# Designing a nanobody against a cobalamin-dependent protein

The target is a cobalamin-dependent protein: MRRGLRTSRRPAAAGGLDVVLATIASDSHTWNLIFLELLLREWGHRVVNLGPCVPDALLRGECQARRPDLVVISTVNGHGADEGARLARTLRAAPGLGTVPLVIGGKLGTGQEDPLVSARNLVDAGFSAVFGHDNGGMARFRRFVDRVGAGARC

The starting nanobody, numbered sequentially like the target: DVQLVESGGGLVQAGGSLRVSCAASGRTDSIFTMGWFRQAPGKEREFVAAIQLFLDLEYYADSVKGRFTISRDSAKNTVYLQMNSLKPEDTAVYYCAASRNVTARSLRTPEGYGYWGQGTQVTVSS

Structure prediction before any mutation:
Amino acid sequence: MRRGLRTSRRPAAAGGLDVVLATIASDSHTWNLIFLELLLREWGHRVVNLGPCVPDALLRGECQARRPDLVVISTVNGHGADEGARLARTLRAAPGLGTVPLVIGGKLGTGQEDPLVSARNLVDAGFSAVFGHDNGGMARFRRFVDRVGAGARC
Amino acid sequence: DVQLVESGGGLVQAGGSLRVSCAASGRTDSIFTMGWFRQAPGKEREFVAAIQLFLDLEYYADSVKGRFTISRDSAKNTVYLQMNSLKPEDTAVYYCAASRNVTARSLRTPEGYGYWGQGTQVTVSS
Repeated sequence: MRRGLRTSRRPAAAGGLDVVLATIASDSHTWNLIFLELLLREWGHRVVNLGPCVPDALLRGECQARRPDLVVISTVNGHGADEGARLARTLRAAPGLGTVPLVIGGKLGTGQEDPLVSARNLVDAGFSAVFGHDNGGMARFRRFVDRVGAGARC
Repeated sequence: DVQLVESGGGLVQAGGSLRVSCAASGRTDSIFTMGWFRQAPGKEREFVAAIQLFLDLEYYADSVKGRFTISRDSAKNTVYLQMNSLKPEDTAVYYCAASRNVTARSLRTPEGYGYWGQGTQVTVSS
């Protein structure tokens, strides 16, 4: 008989956020996830890292079960713009996930797309913010995470 | 709370230009979107333009694309709507709105916004 420790409590106050961290289904990289997990924990948050190659249905199920304060998608394989948009639409259609803060970052395209058009498409699909490789992306990510925490206290 | 104050409305000839402003004050630290809506007499409030403040993404109603530009001054917590090539059908009360919603999925509807200004009248004469 297995009893999992996979259940996490949703924080009621600004002591930290419950974060789900994952890649897109086609991305097998892990070092970007480990870096972000350590960083988010250093900032005071609790992180469930789902690892690489996360199918949309698995991510949806984990988010519905855990009800995180924030979902972070990190991908570096160049398919983030297209696959991310499909992922966001899937999550937003799921019961209970319509308003959860959802972000994507990393290397989202292969260099041909206008980054602003890609960011608009991802936001229109349901992402709350998009963070590329550009200068200042990590600082903007931190500010976003801090704003999520401020909204949760209200 | 968040308080929104519009200014800059007035009377203008068709083909002319006008800029309206919206200054936000109070607890603005988690506002994610600011937008403009308008309401002509006897009609429902309709979407005009919005800006997602985190990425400065601009959204426009089809009827104003290419004529209106939304922008902001982050140092002053102020959003502007520059209205060019104005037509008599642009005549309306223009309302500023703000939202704490972290998604852009409802930015085109009044229900997506929790904070509203008092409105400013724009009248375009032929």

All structures here are computed, and every change in binding is a model's prediction rather than a measurement.

## Step 1: Tyr59 to His

The way I see it, Tyr59 to His in the binder's CDR2 loop is a predicted loss for binding. Tyrosine hydrogen-bonds to the target's Asp124, which the shorter histidine may struggle to reach, though the variant has no reliable pose to check. The starting design remains the template, the best design so far and the base for each new mutation.

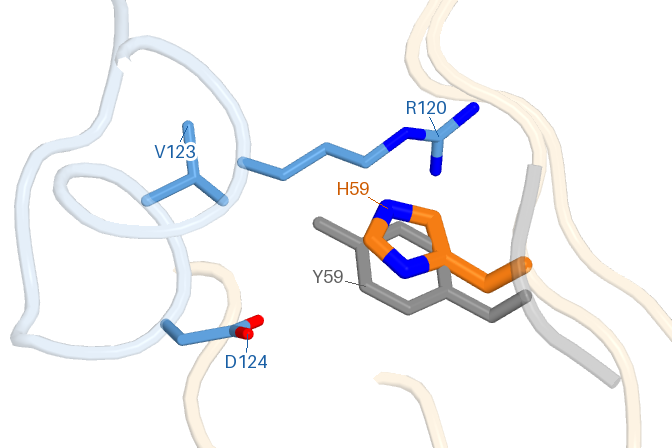
Tyr59 to His near the target's Arg120, Val123 and Asp124, with the old side chain gray, the new one orange and target residues blue. Only one of the repeated predictions is pictured each time, with dashes for its possible hydrogen bonds; the text goes by what most predictions agree on, which may be fewer bonds.

## Step 2: Ala104 to Ser

Once Ala104 to Ser is introduced in CDR3, the predicted interaction weakens. Alanine only grazes the target's Val123, and the model cannot place the serine variant with confidence. A hydroxyl may be unwelcome beside that nonpolar side chain, so alanine stays.

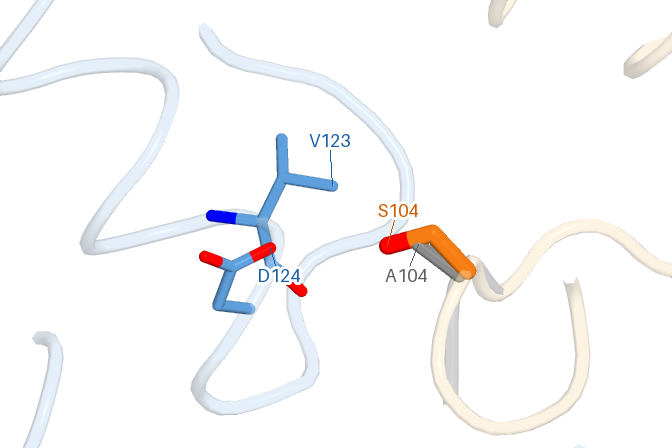
Ala104 to Ser, with the target's Val123 and Asp124.

## Step 3: Arg27 to Tyr

In simulations of the complex, the Arg27 to Tyr variant binds about as favorably as the template. This CDR1 arginine just brushes the target's Cys154, and tyrosine finds no lasting partner, suggesting a peripheral position. Meanwhile, the binder's Phe54 trades contact with the target's Arg143 for Ala129. The mutation is not kept.

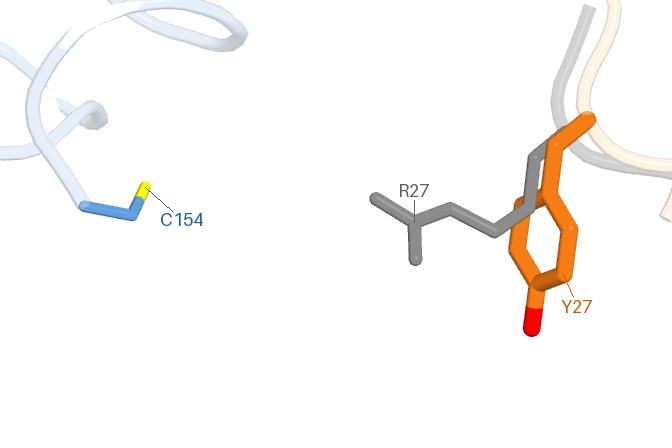
Arg27 to Tyr, with the target's Cys154.

## Step 4: Phe32 to His

The binder bearing Phe32 to His is predicted to stick to the target worse than the template. In CDR1, phenylalanine rests against Phe144 and Arg147 on a target helix. The variant's pose is uncertain, but a smaller, more polar ring probably covers that patch less well. We keep the template.

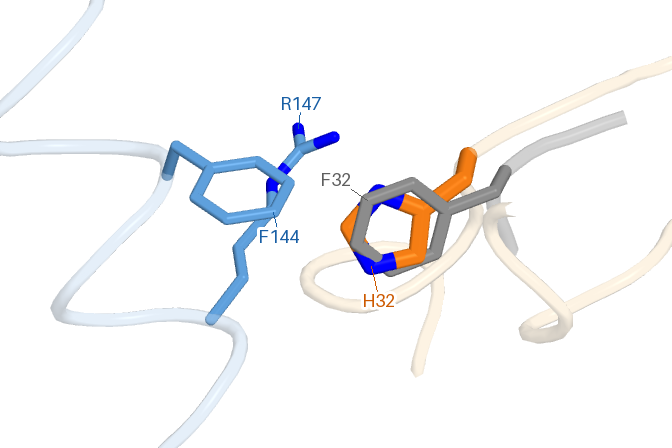
Phe32 to His, with the target's Phe144 and Arg147.

## Step 5: Arg105 to Glu

Arg105 to Glu may, by the model's estimate, make the binder less potent at binding. This CDR3 arginine lies against the target's Arg92 and Gly126. A negative charge might seem a natural partner for Arg92, yet no dependable pose emerges. Arginine's long reach and flat tip may matter more than charge pairing, and it stays.

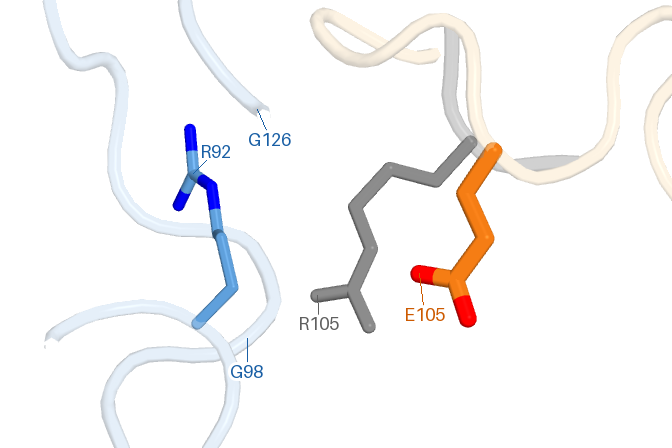
Arg105 to Glu, with the target's Arg92, Gly98 and Gly126.

## Step 6: Phe32 to Trp

I read Phe32 to Trp as a predicted gain for binding. Tryptophan keeps phenylalanine's contacts with the target's Phe144 and Arg147, while the binder's Phe54 shifts from Arg143 to Ala129. Taken with the histidine result, this suggests that the patch favors a broad, largely nonpolar ring, which suits both an aromatic neighbor and an arginine. This variant becomes the template.

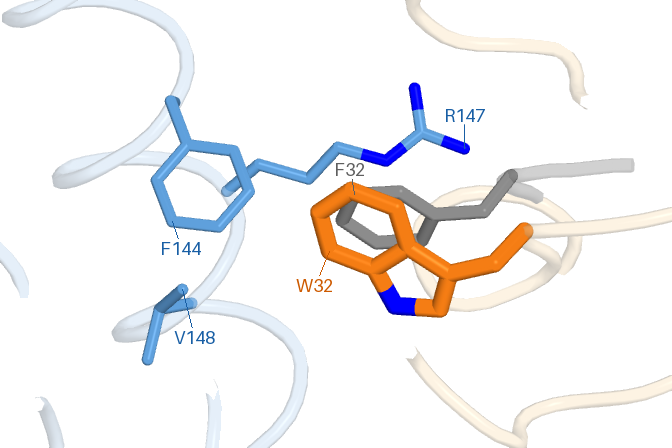
Phe32 to Trp, with the target's Phe144, Arg147 and Val148.

## Step 7: Ala104 to Met

With Ala104 to Met in place, the modelled interaction weakens sharply. Alanine's light touch on the target's Val123 gives way to a complex with no trustworthy pose. Since polar serine and bulky methionine both fare worse, this spot may need something small and nonpolar. Alanine stays.

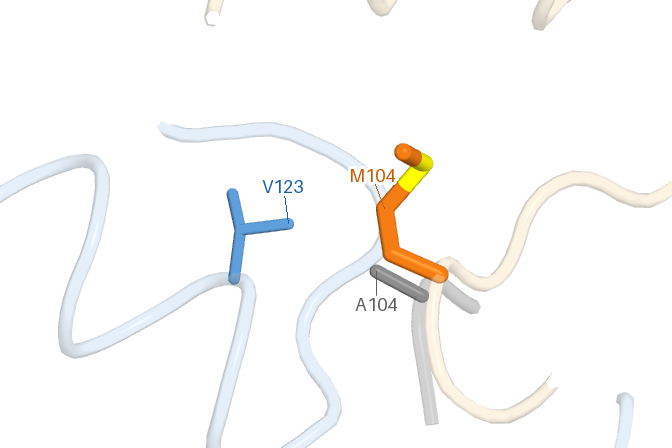
Ala104 to Met, with the target's Val123.

## Step 8: Leu57 to Arg

In simulations, the Leu57 to Arg variant binds far less favorably than the template and is dropped. This CDR2 leucine nestles against Leu116, Arg120 and Val123 along a target helix. The variant cannot be placed reliably, but a positive charge is plausibly a poor fit for a greasy surface that already carries an arginine.

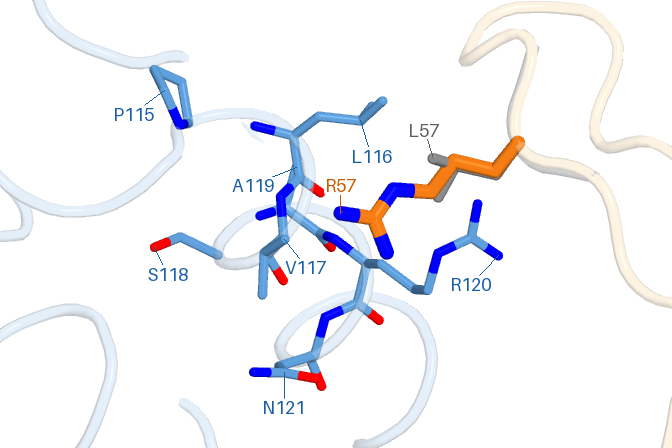
Leu57 to Arg laid onto the earlier design's pose, with target residues Pro115 through Asn121.

## Step 9: Ile31 to Tyr

The binder carrying Ile31 to Tyr is expected to stick much worse than the template and is set aside. Ile31, in CDR1, hydrogen-bonds to the target's Arg147 through its backbone. Tyrosine has the same backbone atoms, yet gives no convincing pose, so that contact alone does not explain the loss.

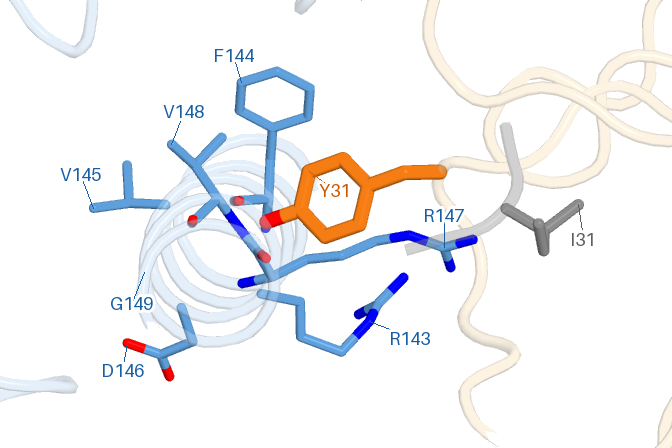
Ile31 to Tyr laid onto the earlier design's pose, with target residues Arg143 through Gly149.

## Step 10: Phe54 to Asn

Phe54 to Asn may leave the binder far less potent at binding, the model predicts. The CDR2 ring sits against the target's strand residues Ala129 and Phe131 and its helix residue Phe144. The asparagine variant has no settled pose, probably because a small amide cannot fill this hydrophobic site. Phenylalanine stays.

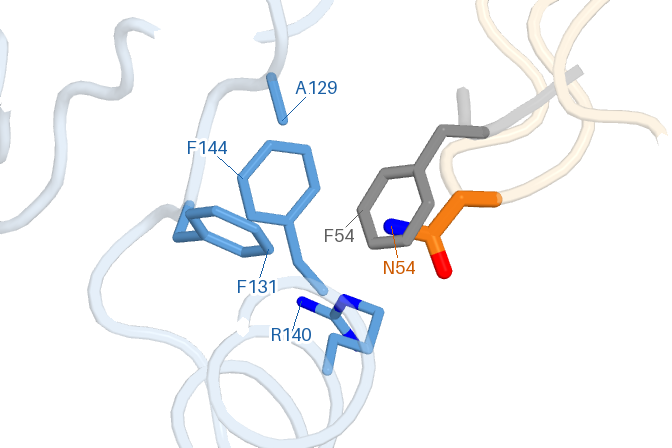
Phe54 to Asn, with the target's Ala129, Phe131, Arg140 and Phe144.

## Step 11: Leu55 to Asn

As I see it, Leu55 to Asn in CDR2 is a large predicted gain for binding. Leucine only skims the target's Val123, Ala129 and Val130, whereas asparagine hydrogen-bonds to Arg140 and the backbone of Ser128. An amide can both donate and accept hydrogen bonds, which likely suits these polar partners.

Elsewhere, the binder's Trp32 picks up contact with Ser128, Phe54 regains Arg143, and Arg105 no longer holds its charge close to the like-charged Arg92. The binder also gives up hydrogen bonds from Asp29 to Arg147 and from Gln52 to Ser128. This is the new template.

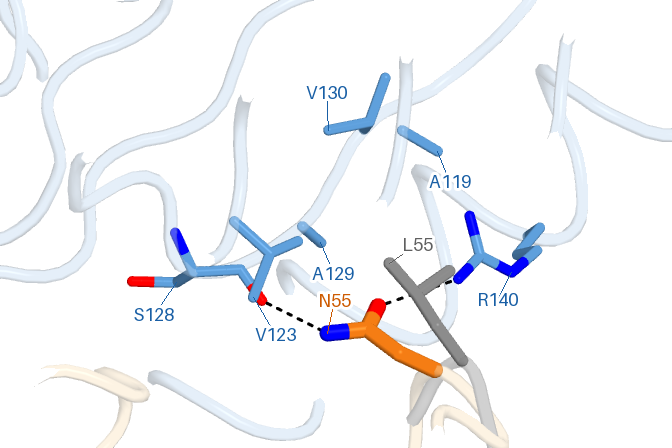
Leu55 to Asn, with the target's Ala119, Val123, Ser128, Ala129, Val130 and Arg140.

## Step 12: Ile31 to Leu

Once Ile31 to Leu is introduced, the computed interaction becomes much weaker. The template has a backbone hydrogen bond from Ile31 to the target's Arg147, while the variant's placement is uncertain. Leucine and tyrosine both lack isoleucine's branch next to the backbone, which may help shape the loop. Isoleucine stays.

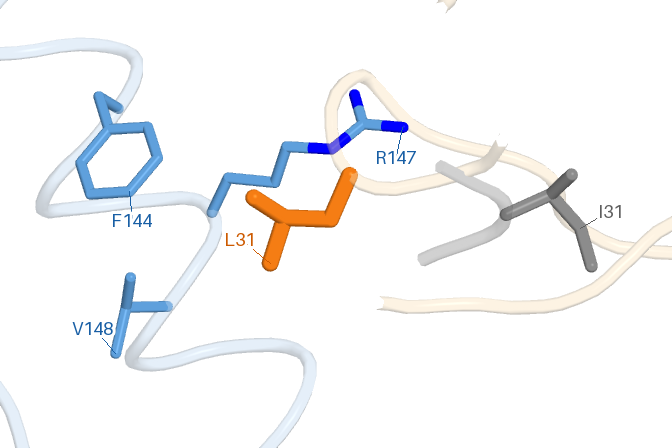
Ile31 to Leu laid onto the earlier design's pose, with the target's Phe144, Arg147 and Val148.

## Step 13: Tyr59 to His

Simulated on the current template, the Tyr59 to His variant binds far less favorably. As in step 1, tyrosine hydrogen-bonds to the target's Asp124 and histidine yields no reliable pose. The repeat supports the idea that the hydroxyl's reach matters, and we keep tyrosine.

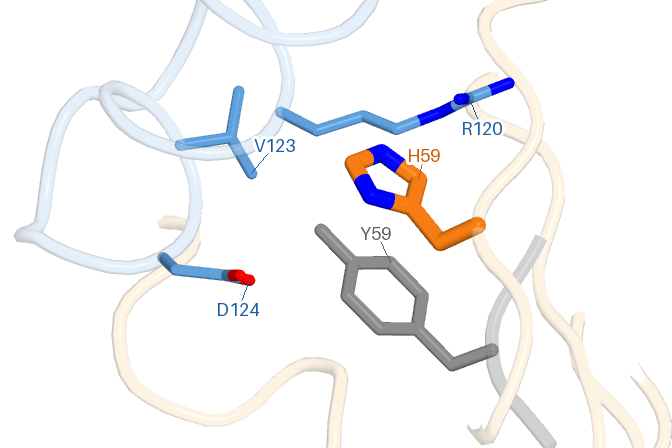
Tyr59 to His, with the target's Arg120, Val123 and Asp124.

## Step 14: Thr103 to Val

The binder with Thr103 to Val is predicted to stick less well than the template. This CDR3 threonine lightly touches the target's Arg92, Gly98, Thr99 and Gly126. Valine presses against Arg92, but the binder's Arg105 loses its packing there and Phe54 loses Arg143. The new contact may come at a neighbor's expense, and threonine is retained.

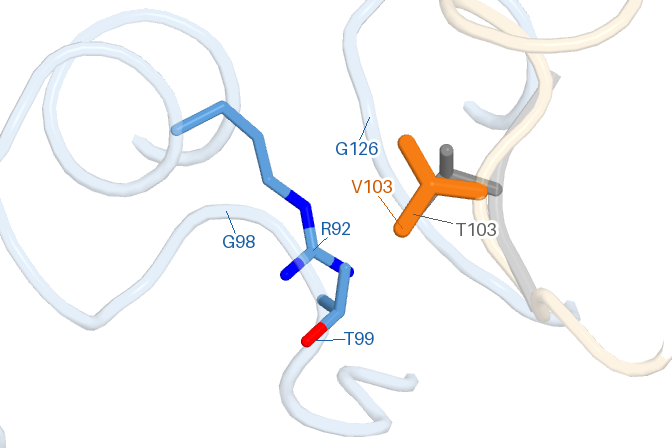
Thr103 to Val, with the target's Arg92, Gly98, Thr99 and Gly126.

## Step 15: Leu57 to Phe

Leu57 to Phe may make the binder more potent at binding, according to the prediction. In this template, leucine contacts the target's Arg120 and Val123. Phenylalanine keeps these and extends to Leu116 and Ala119, while the binder's Thr103 settles against Arg92. Given arginine's poor showing here, this helix face seems to reward bulk that is hydrophobic. The variant becomes the template.

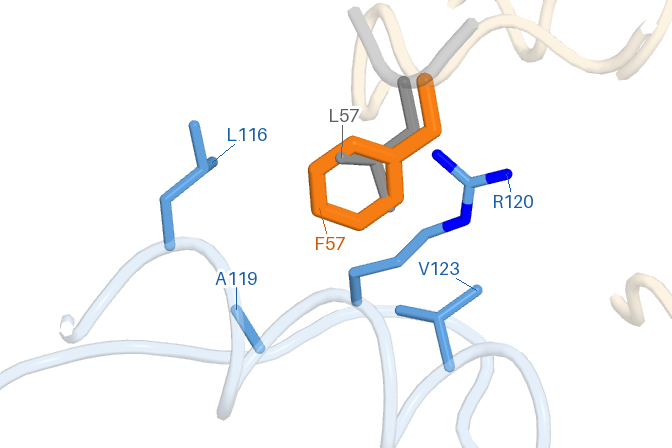
Leu57 to Phe, with the target's Leu116, Ala119, Arg120 and Val123.

## Step 16: Ile31 to Leu

To my eye, Ile31 to Leu is again a large predicted loss for binding, so isoleucine stays. In place of the backbone hydrogen bond to the target's Arg147, leucine leans on Phe144, Arg147 and Val148. The binder's Asp29 also touches Arg147, Arg100 hydrogen-bonds to that residue's backbone, and Ala104 meets Asp124.

However, Trp32 loses Phe144 and Arg147, and Phe54 loses Arg143. Leucine appears to displace tryptophan from its patch, which again suggests that Ile31 helps position CDR1.

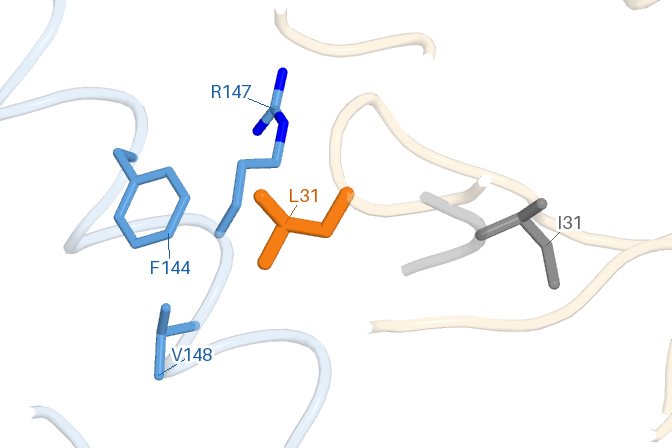
Ile31 to Leu with the old binder laid onto the new pose, showing the target's Phe144, Arg147 and Val148.

## What this target wants

The best design comes from step 15 and carries Phe32 to Trp, Leu55 to Asn and Leu57 to Phe. It has a confidently modelled interface and is predicted to bind far better than the start.

Its sequence is: DVQLVESGGGLVQAGGSLRVSCAASGRTDSIWTMGWFRQAPGKEREFVAAIQLFNDFEYYADSVKGRFTISRDSAKNTVYLQMNSLKPEDTAVYYCAASRNVTARSLRTPEGYGYWGQGTQVTVSS

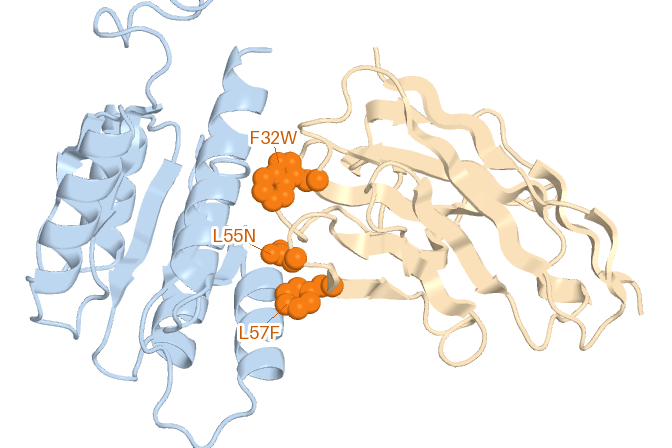
The final complex, with the target pale blue, the binder pale orange and side chains that differ from the start as orange spheres.

The predictions favor large aromatic side chains at the binder's main packing positions: Trp32 against Phe144 and Arg147, Phe54 against the site around Phe131 and Phe144, and Phe57 along the helix from Leu116 to Val123. They favor polar groups where partners are within reach, with Asn55 bonding to Ser128 and Arg140, and Tyr59 to Asp124.

Backbone hydrogen bonds from the binder's Ile31, Glu58 and Val102 reach the target's Arg147, Arg120 and Ser128, respectively. In CDR3, the preferred arrangement has Thr103 and Arg105 against Arg92, with a small Ala104 between them.

The predictions disfavor smaller polar residues at binder positions 32 and 54, positive charge at 57, histidine at 59, valine at 103, added bulk or polarity at 104, and glutamate at 105. They also argue against replacing Ile31, even with something as similar as leucine.